Refining a nanobody against an archaeal endonuclease V

The target was endonuclease V from an archaeon of the TACK group, a member of an enzyme family known for cleaving nucleic acids that contain deaminated bases. The binder was a 121-residue nanobody. The structures were models, and every gain, loss or lack of effect described here was calculated rather than measured.

Target sequence: MTLSEVKGSFSIERLHEAQLLLSKKVILEDMLPTKIRYIAGVDVAYGRNDWAIGAVAVMDYDSLNLVEAQTAWRKVTFPYIPTLLAFREVPPAVLCYKKLRSQPDVLLVDGHGRAHPYRCGFASHLGVVLGKPTIGVAKSRLIGEVENFEGDFAYLKHNGEIIGAVVRILPARKPVYVSVGHMVSLETALRIVKHCTKYSNSPEPLRKAHQIASKEKRKNQTSFKF

Starting nanobody: QVQLQESGGGLEQPGGSLRLSCATSGVTLNSLLMGWYRQAPGKQRELVATFLMGILPVYADFVEGRFTISRDNAKNTVYLQMNGLRPEDTAVYYCHAFVALPRQRRAYDYWGQGTQVTVSS

Backbone model:
């Protein structure tokens, strides 16, 4: 017999093991230029029939004007599990990134970085795959306890480790959860998020990426009606 | 139908090299995981190396840079180049795929029959 067939079973533990090994590749020190020229926002939306729509919005760092936008579609083949979001969202995000003509110095990613049980959320996973500085910005907490606020932010701790921060630069708006993805310090991540905050605590590159993803999603839903 | 067939195992001296091959059919090398596990006598099966979503290789700590996973998409084959072999590398090596099957809305593990690697003490 030259080939064999072995029946499979579903187990998320193998994916968690891979996330733990991947987390060891994450760099927690600044490896981005002192002067940031371009910053990107990355978001993924979901359309009909198990399609994911990745969107990347590249902005000039100083002006926050849009420089380039890209989208990419990818069929989703993995079920939704909160700690395994990266396995759904990294592929369409990578496809978007590969279309870019401009070169962002840092990416803001809609999702957690190190604020994750295996210290390897979507932002960390994407950063390691791309070899680029990334910052996770999420709308809700996945893990950790919020400490006392000191001005605009409060540290988020888990098992004695600072894993990120809750940020409320605009106190009347919903806060966001910021964590290191890859190749950036938490202090630099917080400074970048603050710089990019205008209309909500969600920074402008992510607001723009969300708008682009939503517009593309609406095309998918309406184009079949024609 | 998924089929995984290993080859390339054998007996080697400490410090020697072996190259394992896994011929695949019925599965894409861009699966969620595609790579190698091993099981020594009396021990649980453990990850050696795997491609994550067809792109990023990850390795167990005990590999310590001695093994390299690679792939040839044209031949539907995954390889494990094993250098600097040690007696503790003695095990059955299994090809492994973790595959999402959208039509069935499930994900499955698939295993080969295994190939024996023996490193003399």
């Amino acid at each position: 017999m030259t080939l064999s067939e072995v029946k499979g079973s579903f187990s998320i533990e193998r994916l968690h093991e891979a996330q733990l090994l991947l987390s060891k590749k994450v760099i927690l020190e600044d490896m981005l230029p002192t002067k940031i020229r371009y910053i990107a926002g990355v978001d993924v939306a979901y359309g009909r029939n198990d399609w994911a729509i990745g969107a990347v919005a590249v902005m000039d760092y100083d002006s926050l004007n849009l420089v380039e936008a890209q989208t990419a579609w990818r069929k989703v083949t993995f079920p939704y599990i909160p700690t395994l979001l990266a396995f759904r969202e990294v592929p369409p995000a990578v496809l978007c990134y590969k279309k870019l003509r401009s070169q962002p110095d840092v990416l803001l990613v809609d999702g957690h970085g190190r604020a994750h049980p295996y210290r390897c959320g979507f932002a960390s996973h994407l950063g390691v795959v791309l070899g680029k500085p990334t910052i996770g910005v999420a709308k809700s907490r996945l893990i950790g306890e919020v400490e006392n606020f000191e001005g605009d932010f409060a540290y988020l701790k888990h098992n004695g480790e600072i894993i990120g921060a809750v940020v409320r630069i605009l106190p009347a708006r919903k806060p966001v959860y910021v964590s290191v993805g890859h190749m950036v310090s938490l202090e630099t991540a917080l400074r970048i998020v603050k710089h990019c905050t205008k209309y909500s605590n969600s920074p402008e590159p992510l607001r723009k990426a969300h708008q682009i993803a939503s517009k593309e999603k609406r095309k998918n839903q309406t184009s079949f009606k024609f | 139908q998924v089929q995984l067939q290993e080859s390339g195992g054998g007996l080697e001296q400490p410090g020697g090299s072996l190259r394992l091959s896994c011929a695949t059919s019925g599965v894409t090398l861009n699966s969620l995981l595609m790579g190698w596990y091993r099981q020594a006598p009396g021990k649980q099966r453990e990850l050696v190396a795997t491609f994550l979503m067809g792109i990023l290789p990850v390795y167990a700590d005990f590999v310590e840079g001695r093994f390299t996973i690679s792939r040839d998409n044209a031949k539907n084959t995954v390889y494990l180049q094993m250098n600097g072999l040690r007696p503790e590398d003695t095990a059955v090596y299994y090809c492994h795929a973790f595959v999402a099957l959208p039509r069935q809305r499930r994900a499955y593990d698939y295993w080969g029959q295994g190939t024996q690697v023996t490193v003399s003490s």

The site was largely helical. One target helix presented R14, L15, E17, A18, L21, L22, K24 and K25, beside a hydrophobic patch made of F87, V90, P91, V94, V128 and V129, together with H125. Loops carrying F10, S11, T77 and F78 lined the edge. The nanobody laid CDR2 across the hydrophobic patch and CDR3 along the loops, with CDR1 and some framework residues meeting the helix. Numbering runs sequentially along each chain, with no antibody scheme. All substitutions were in the nanobody, and each design was built on and compared with the best design so far.

I'd call R106S, in CDR3, neutral for predicted binding to the target. The arginine had made no consistent contact, and the serine only grazed the target's F10. Neither the charge nor the length seemed to matter here, and the starting design stayed in place.

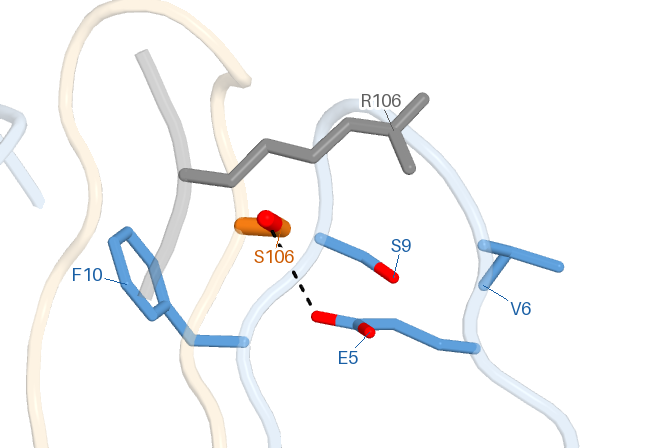
R106S near the target's S9 and F10, with the old side chain gray, the new one orange and target residues blue. Dashes in these pictures mark polar contacts in a single prediction; only those that persist from model to model count as bonds in the text.

With F98D, also in CDR3, the modelled association seemed to hold. The phenylalanine had rested against the target's S11 and L15, and the aspartate kept only L15. Elsewhere, binder L32 reached target F87, and binder V2 and Y37 gained hydrogen bonds to target V6 and E17, while binder L47 lost its packing against E17. These rearrangements may have offset the loss of the ring. The substitution was not kept.

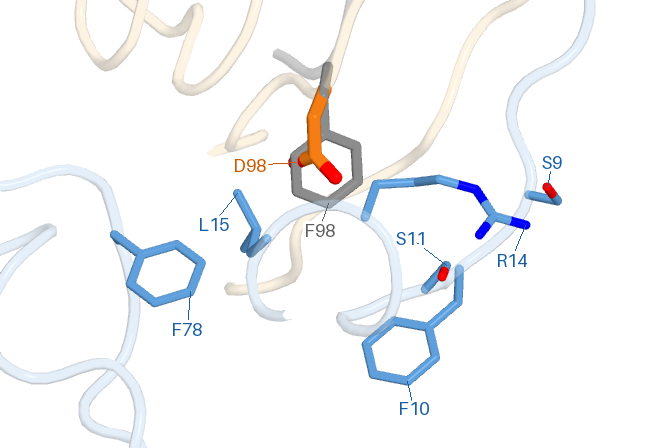
F98D with the target's S11, R14 and L15.

Within CDR3, the Y108L change did not appreciably alter predicted affinity. Tyrosine and leucine both lay against the target's G8. A glycine offers little surface to grip, which may be why the two served equally well. The tyrosine stayed.

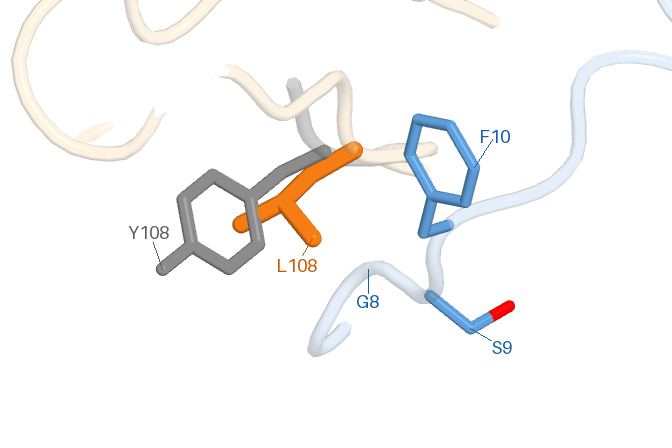
Y108L beside the target's G8, S9 and F10.

I'd call M53L, in CDR2, a big winner for predicted binding. The methionine had touched the target's F87 and P91, and the leucine kept both and added V90. Binder L32, L52 and A100 also picked up contacts with target F87, A18 and F78, respectively. My reading was that leucine, branched and less flexible, fitted this hydrophobic recess more closely and let its neighbors settle. This became the best design so far.

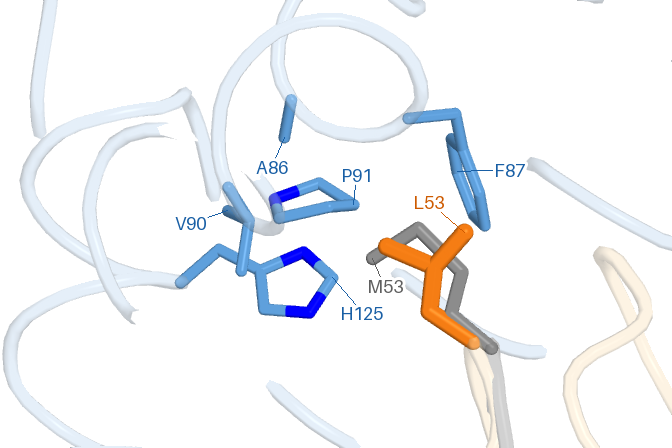
M53L among the target's F87, V90, P91 and H125.

With I55L, two residues along, the computed association seemed to improve. The isoleucine had met the target's V129, whereas the leucine spanned V129 and V94. The two side chains are the same size, so moving the branch away from the backbone probably gave a better reach across the valines. I55L was carried forward with M53L.

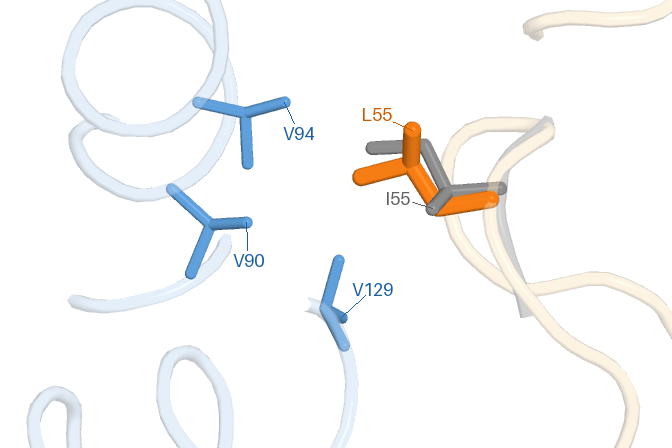
I55L with the target's V90, V94 and V129.

Within CDR2, the L55M + Y59L pair left predicted affinity essentially unchanged. M55 kept the target's V94 and V129 and added P91, while binder position 59 only brushed target L21 with either side chain. The nanobody sat somewhat differently, bringing its L32 against target L15 and its R106 against target F10, and breaking a salt bridge from its R105 to target D50. Methionine seemed acceptable at 55, at least in this pairing, but neither substitution was adopted.

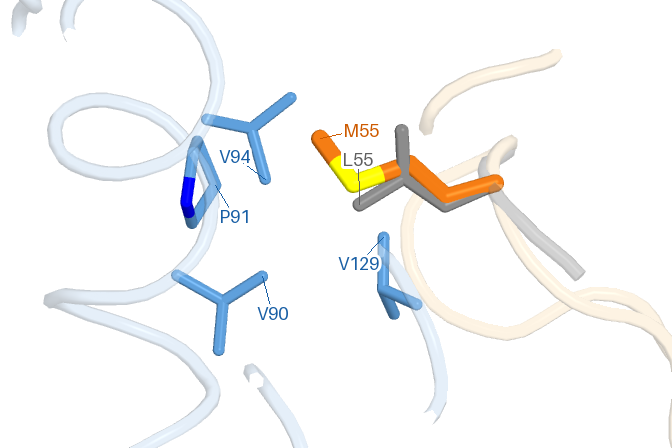
L55M with the target's P91, V94 and V129.

I'd call H96E, at the base of CDR3, a loser for predicted binding. The histidine had made only glancing contact with the target's R14, and the glutamate formed a salt bridge with it, so the contacts did not explain the result. Binder D109 already paired with that arginine, and a second carboxylate may have cost more in lost hydration than it returned. The histidine was retained.

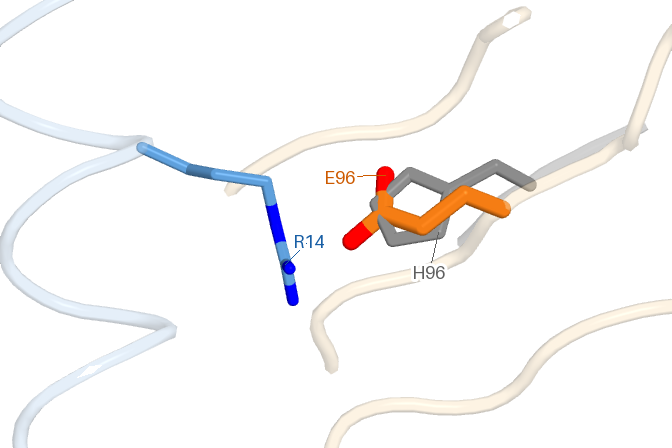
H96E and the target's R14.

With L53A, the modelled association seemed to deteriorate sharply. Alanine still touched the target's F87 but no longer reached V90 or P91. Binder L55 also came away from target V129, and new contacts from binder L32 and L52 to target L15 and L22 did not compensate. The likely cause was an underfilled recess, and leucine stayed.

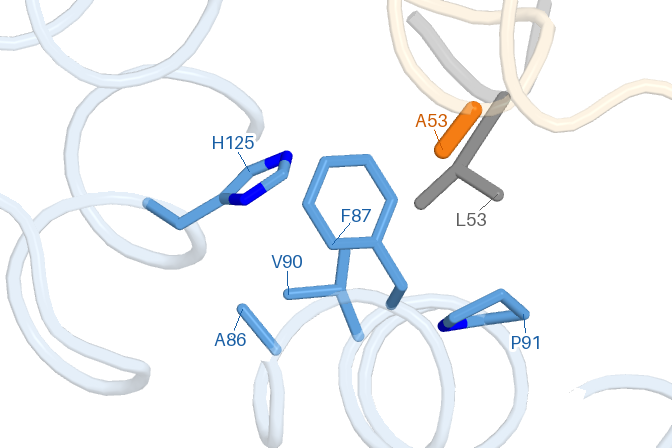
L53A with the target's F87, V90 and P91.

At the same binder position, the L53V change greatly decreased predicted affinity. Valine held the target's F87 and P91 but lost V90, just the contact that methionine had lacked. Hydrophobicity alone was apparently not enough: valine is a carbon shorter than leucine and branches close to the backbone, so it probably could not fill the space. It was discarded.

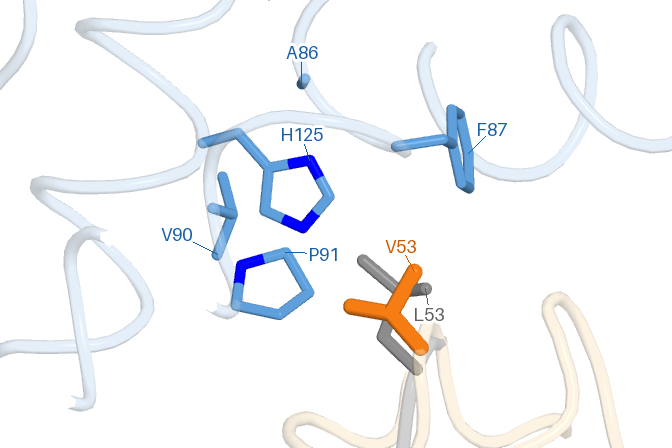
L53V with the target's F87, V90 and P91.

I'd call L56Y + D109S neutral for predicted binding. In CDR2, the tyrosine kept the leucine's contacts with the target's L22, V128 and V129, but not K25. In CDR3, the serine gave up the salt bridge to target R14 and merely skimmed E5 and R14. The bridge between binder R105 and target D50 went too. Neither bridge looked essential, although a gain from one substitution could have hidden a loss from the other. The pair was not kept.

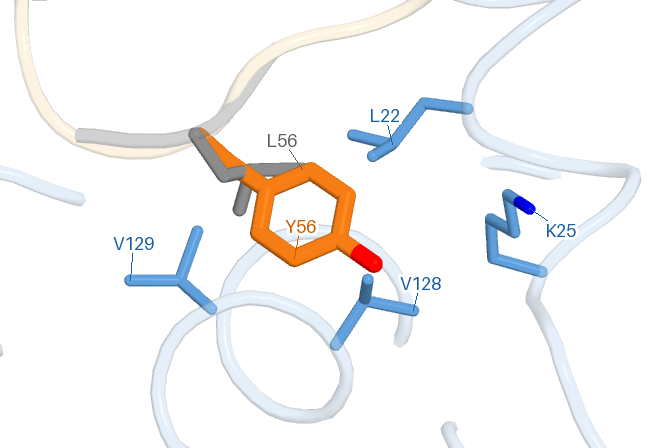
L56Y with the target's L22, K25, V128 and V129.

With L56W + F98Q, the computed association seemed to deteriorate badly. The tryptophan left the target's L22, K25 and V128 for V90 and V94, keeping only V129. The glutamine stayed against target L15 and hydrogen-bonded to the backbone of S11. The whole nanobody moved: its L52 and L55 lost target A18 and V129, and its L47 slid from target E17 to L21, although its L32 and Y37 gained contacts. Since position 98 had tolerated aspartate, I suspected the bulky tryptophan of displacing CDR2, but it was never tested alone. Both substitutions were dropped.

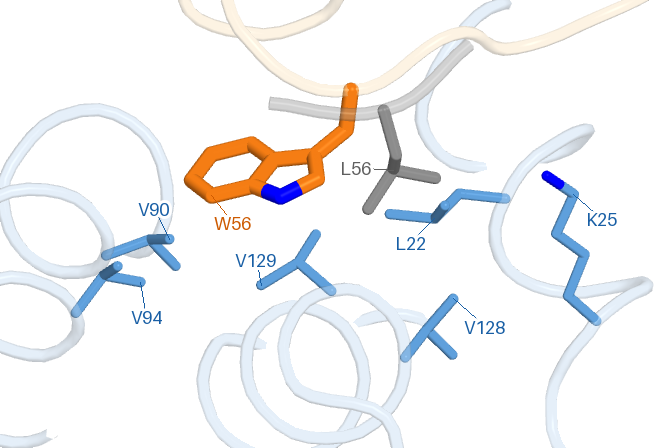
L56W with the target's L22, K25, V90, V94, V128 and V129.

Within CDR3, the F98L + Y108E pair increased predicted affinity. In the best design so far, F98 had touched only the target's L15, and the leucine now contacted S11 as well. Position 108 had no persistent contact before or after, and the salt bridge from binder R105 to target D50 disappeared. A better fit at 98 was plausible, but so was an indirect effect of the added negative charge, and the two could not be separated. Both were carried forward in the new best design so far.

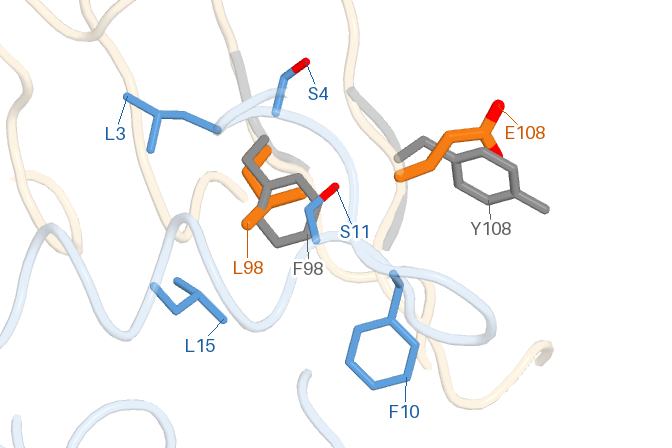
F98L + Y108E with the target's L3, S4, F10, S11 and L15.

I'd call L101S, in CDR3, neutral for predicted binding. Leucine and serine each did little more than brush the target's T77, so there was presumably little hydrophobic contact to lose. The leucine remained.

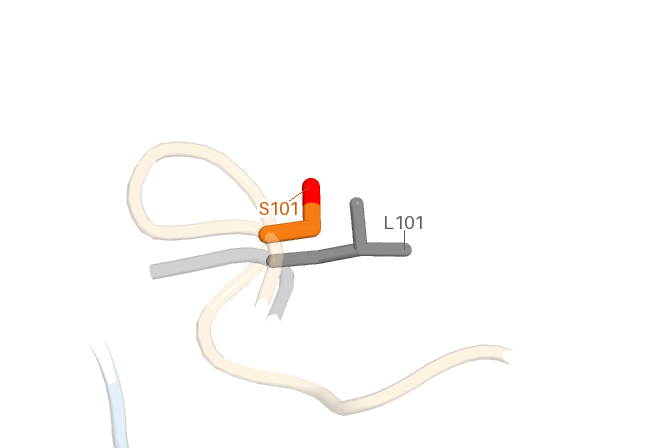
L101S, with no target residue near enough to be drawn.

With L53W, the modelled association seemed to deteriorate severely. The tryptophan kept the target's F87, V90 and P91 and added A86 and H125, while binder L56 lost target K25. Touching more residues did not mean fitting them better: the indole was probably too large for the recess and disturbed the surrounding loop. Leucine again stayed.

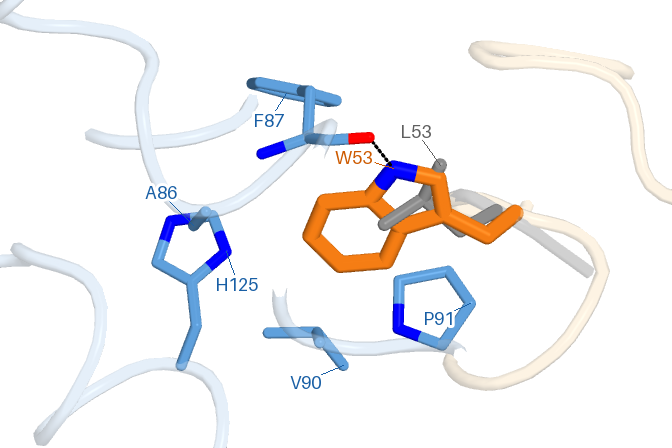
L53W among the target's A86, F87, V90, P91 and H125.

Within the binder, the P57L + A107L pair markedly decreased predicted affinity. In CDR2, position 57 lost its backbone hydrogen bond to the target's K25 and had no stable contact left. In CDR3, position 107 left target F10 to lie against S11, F78 and P79, with a backbone hydrogen bond to S11. The binding orientation changed, and binder L55 and L56 lost target V129 and K25. Removing the proline may have loosened CDR2, or the larger residue at 107 may have levered the nanobody aside. Neither was isolated, and neither was kept.

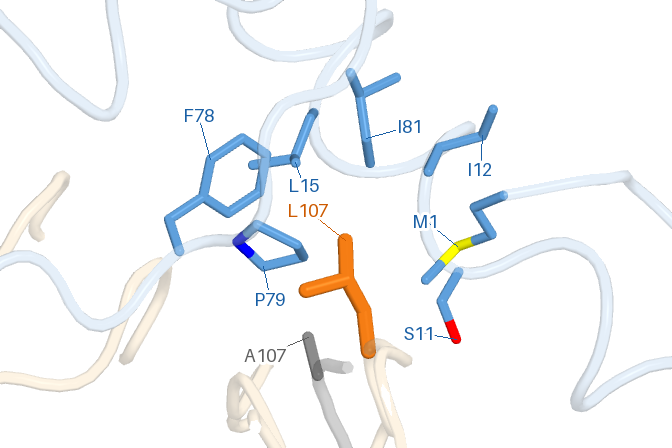
A107L with the target's S11, L15, F78 and P79.

The best design overall carried M53L + I55L + F98L + Y108E. It was predicted to bind far better than the starting nanobody, and its interface was modelled with confidence.

Final nanobody: QVQLQESGGGLEQPGGSLRLSCATSGVTLNSLLMGWYRQAPGKQRELVATFLLGLLPVYADFVEGRFTISRDNAKNTVYLQMNGLRPEDTAVYYCHALVALPRQRRAEDYWGQGTQVTVSS

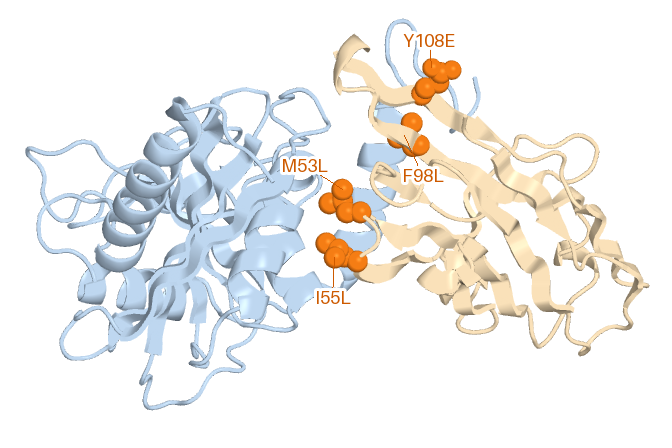
The final complex, with the target pale blue, the binder pale orange and the side chains that differ from the start as orange spheres.

What the predictions favored on this target was closely fitted aliphatic packing, above all from CDR2. Binder position 53 needed leucine against the target's F87, V90 and P91, since methionine, alanine, valine and tryptophan all fared far worse. At 55, leucine was preferred to isoleucine beside target V129. Binder L52, L56 and V58 covered the neighboring surface, including target A18, L22 and V128, while P57 hydrogen-bonded through its backbone to target K25. In CDR1, L32 lay against target F78 and F87, and L33 against R14 and L15. In CDR3, the favored combination was leucine at 98, against target S11 and L15, with glutamate at 108.

Binder D61 and D109 formed salt bridges with target K24 and R14, but the predictions argued against offering R14 another acid from position 96. Binder positions 101 and 106 tolerated serine. The models also discouraged resizing position 53, and the combinations L56W + F98Q and P57L + A107L, both of which pulled CDR2 out of its seat on the hydrophobic patch.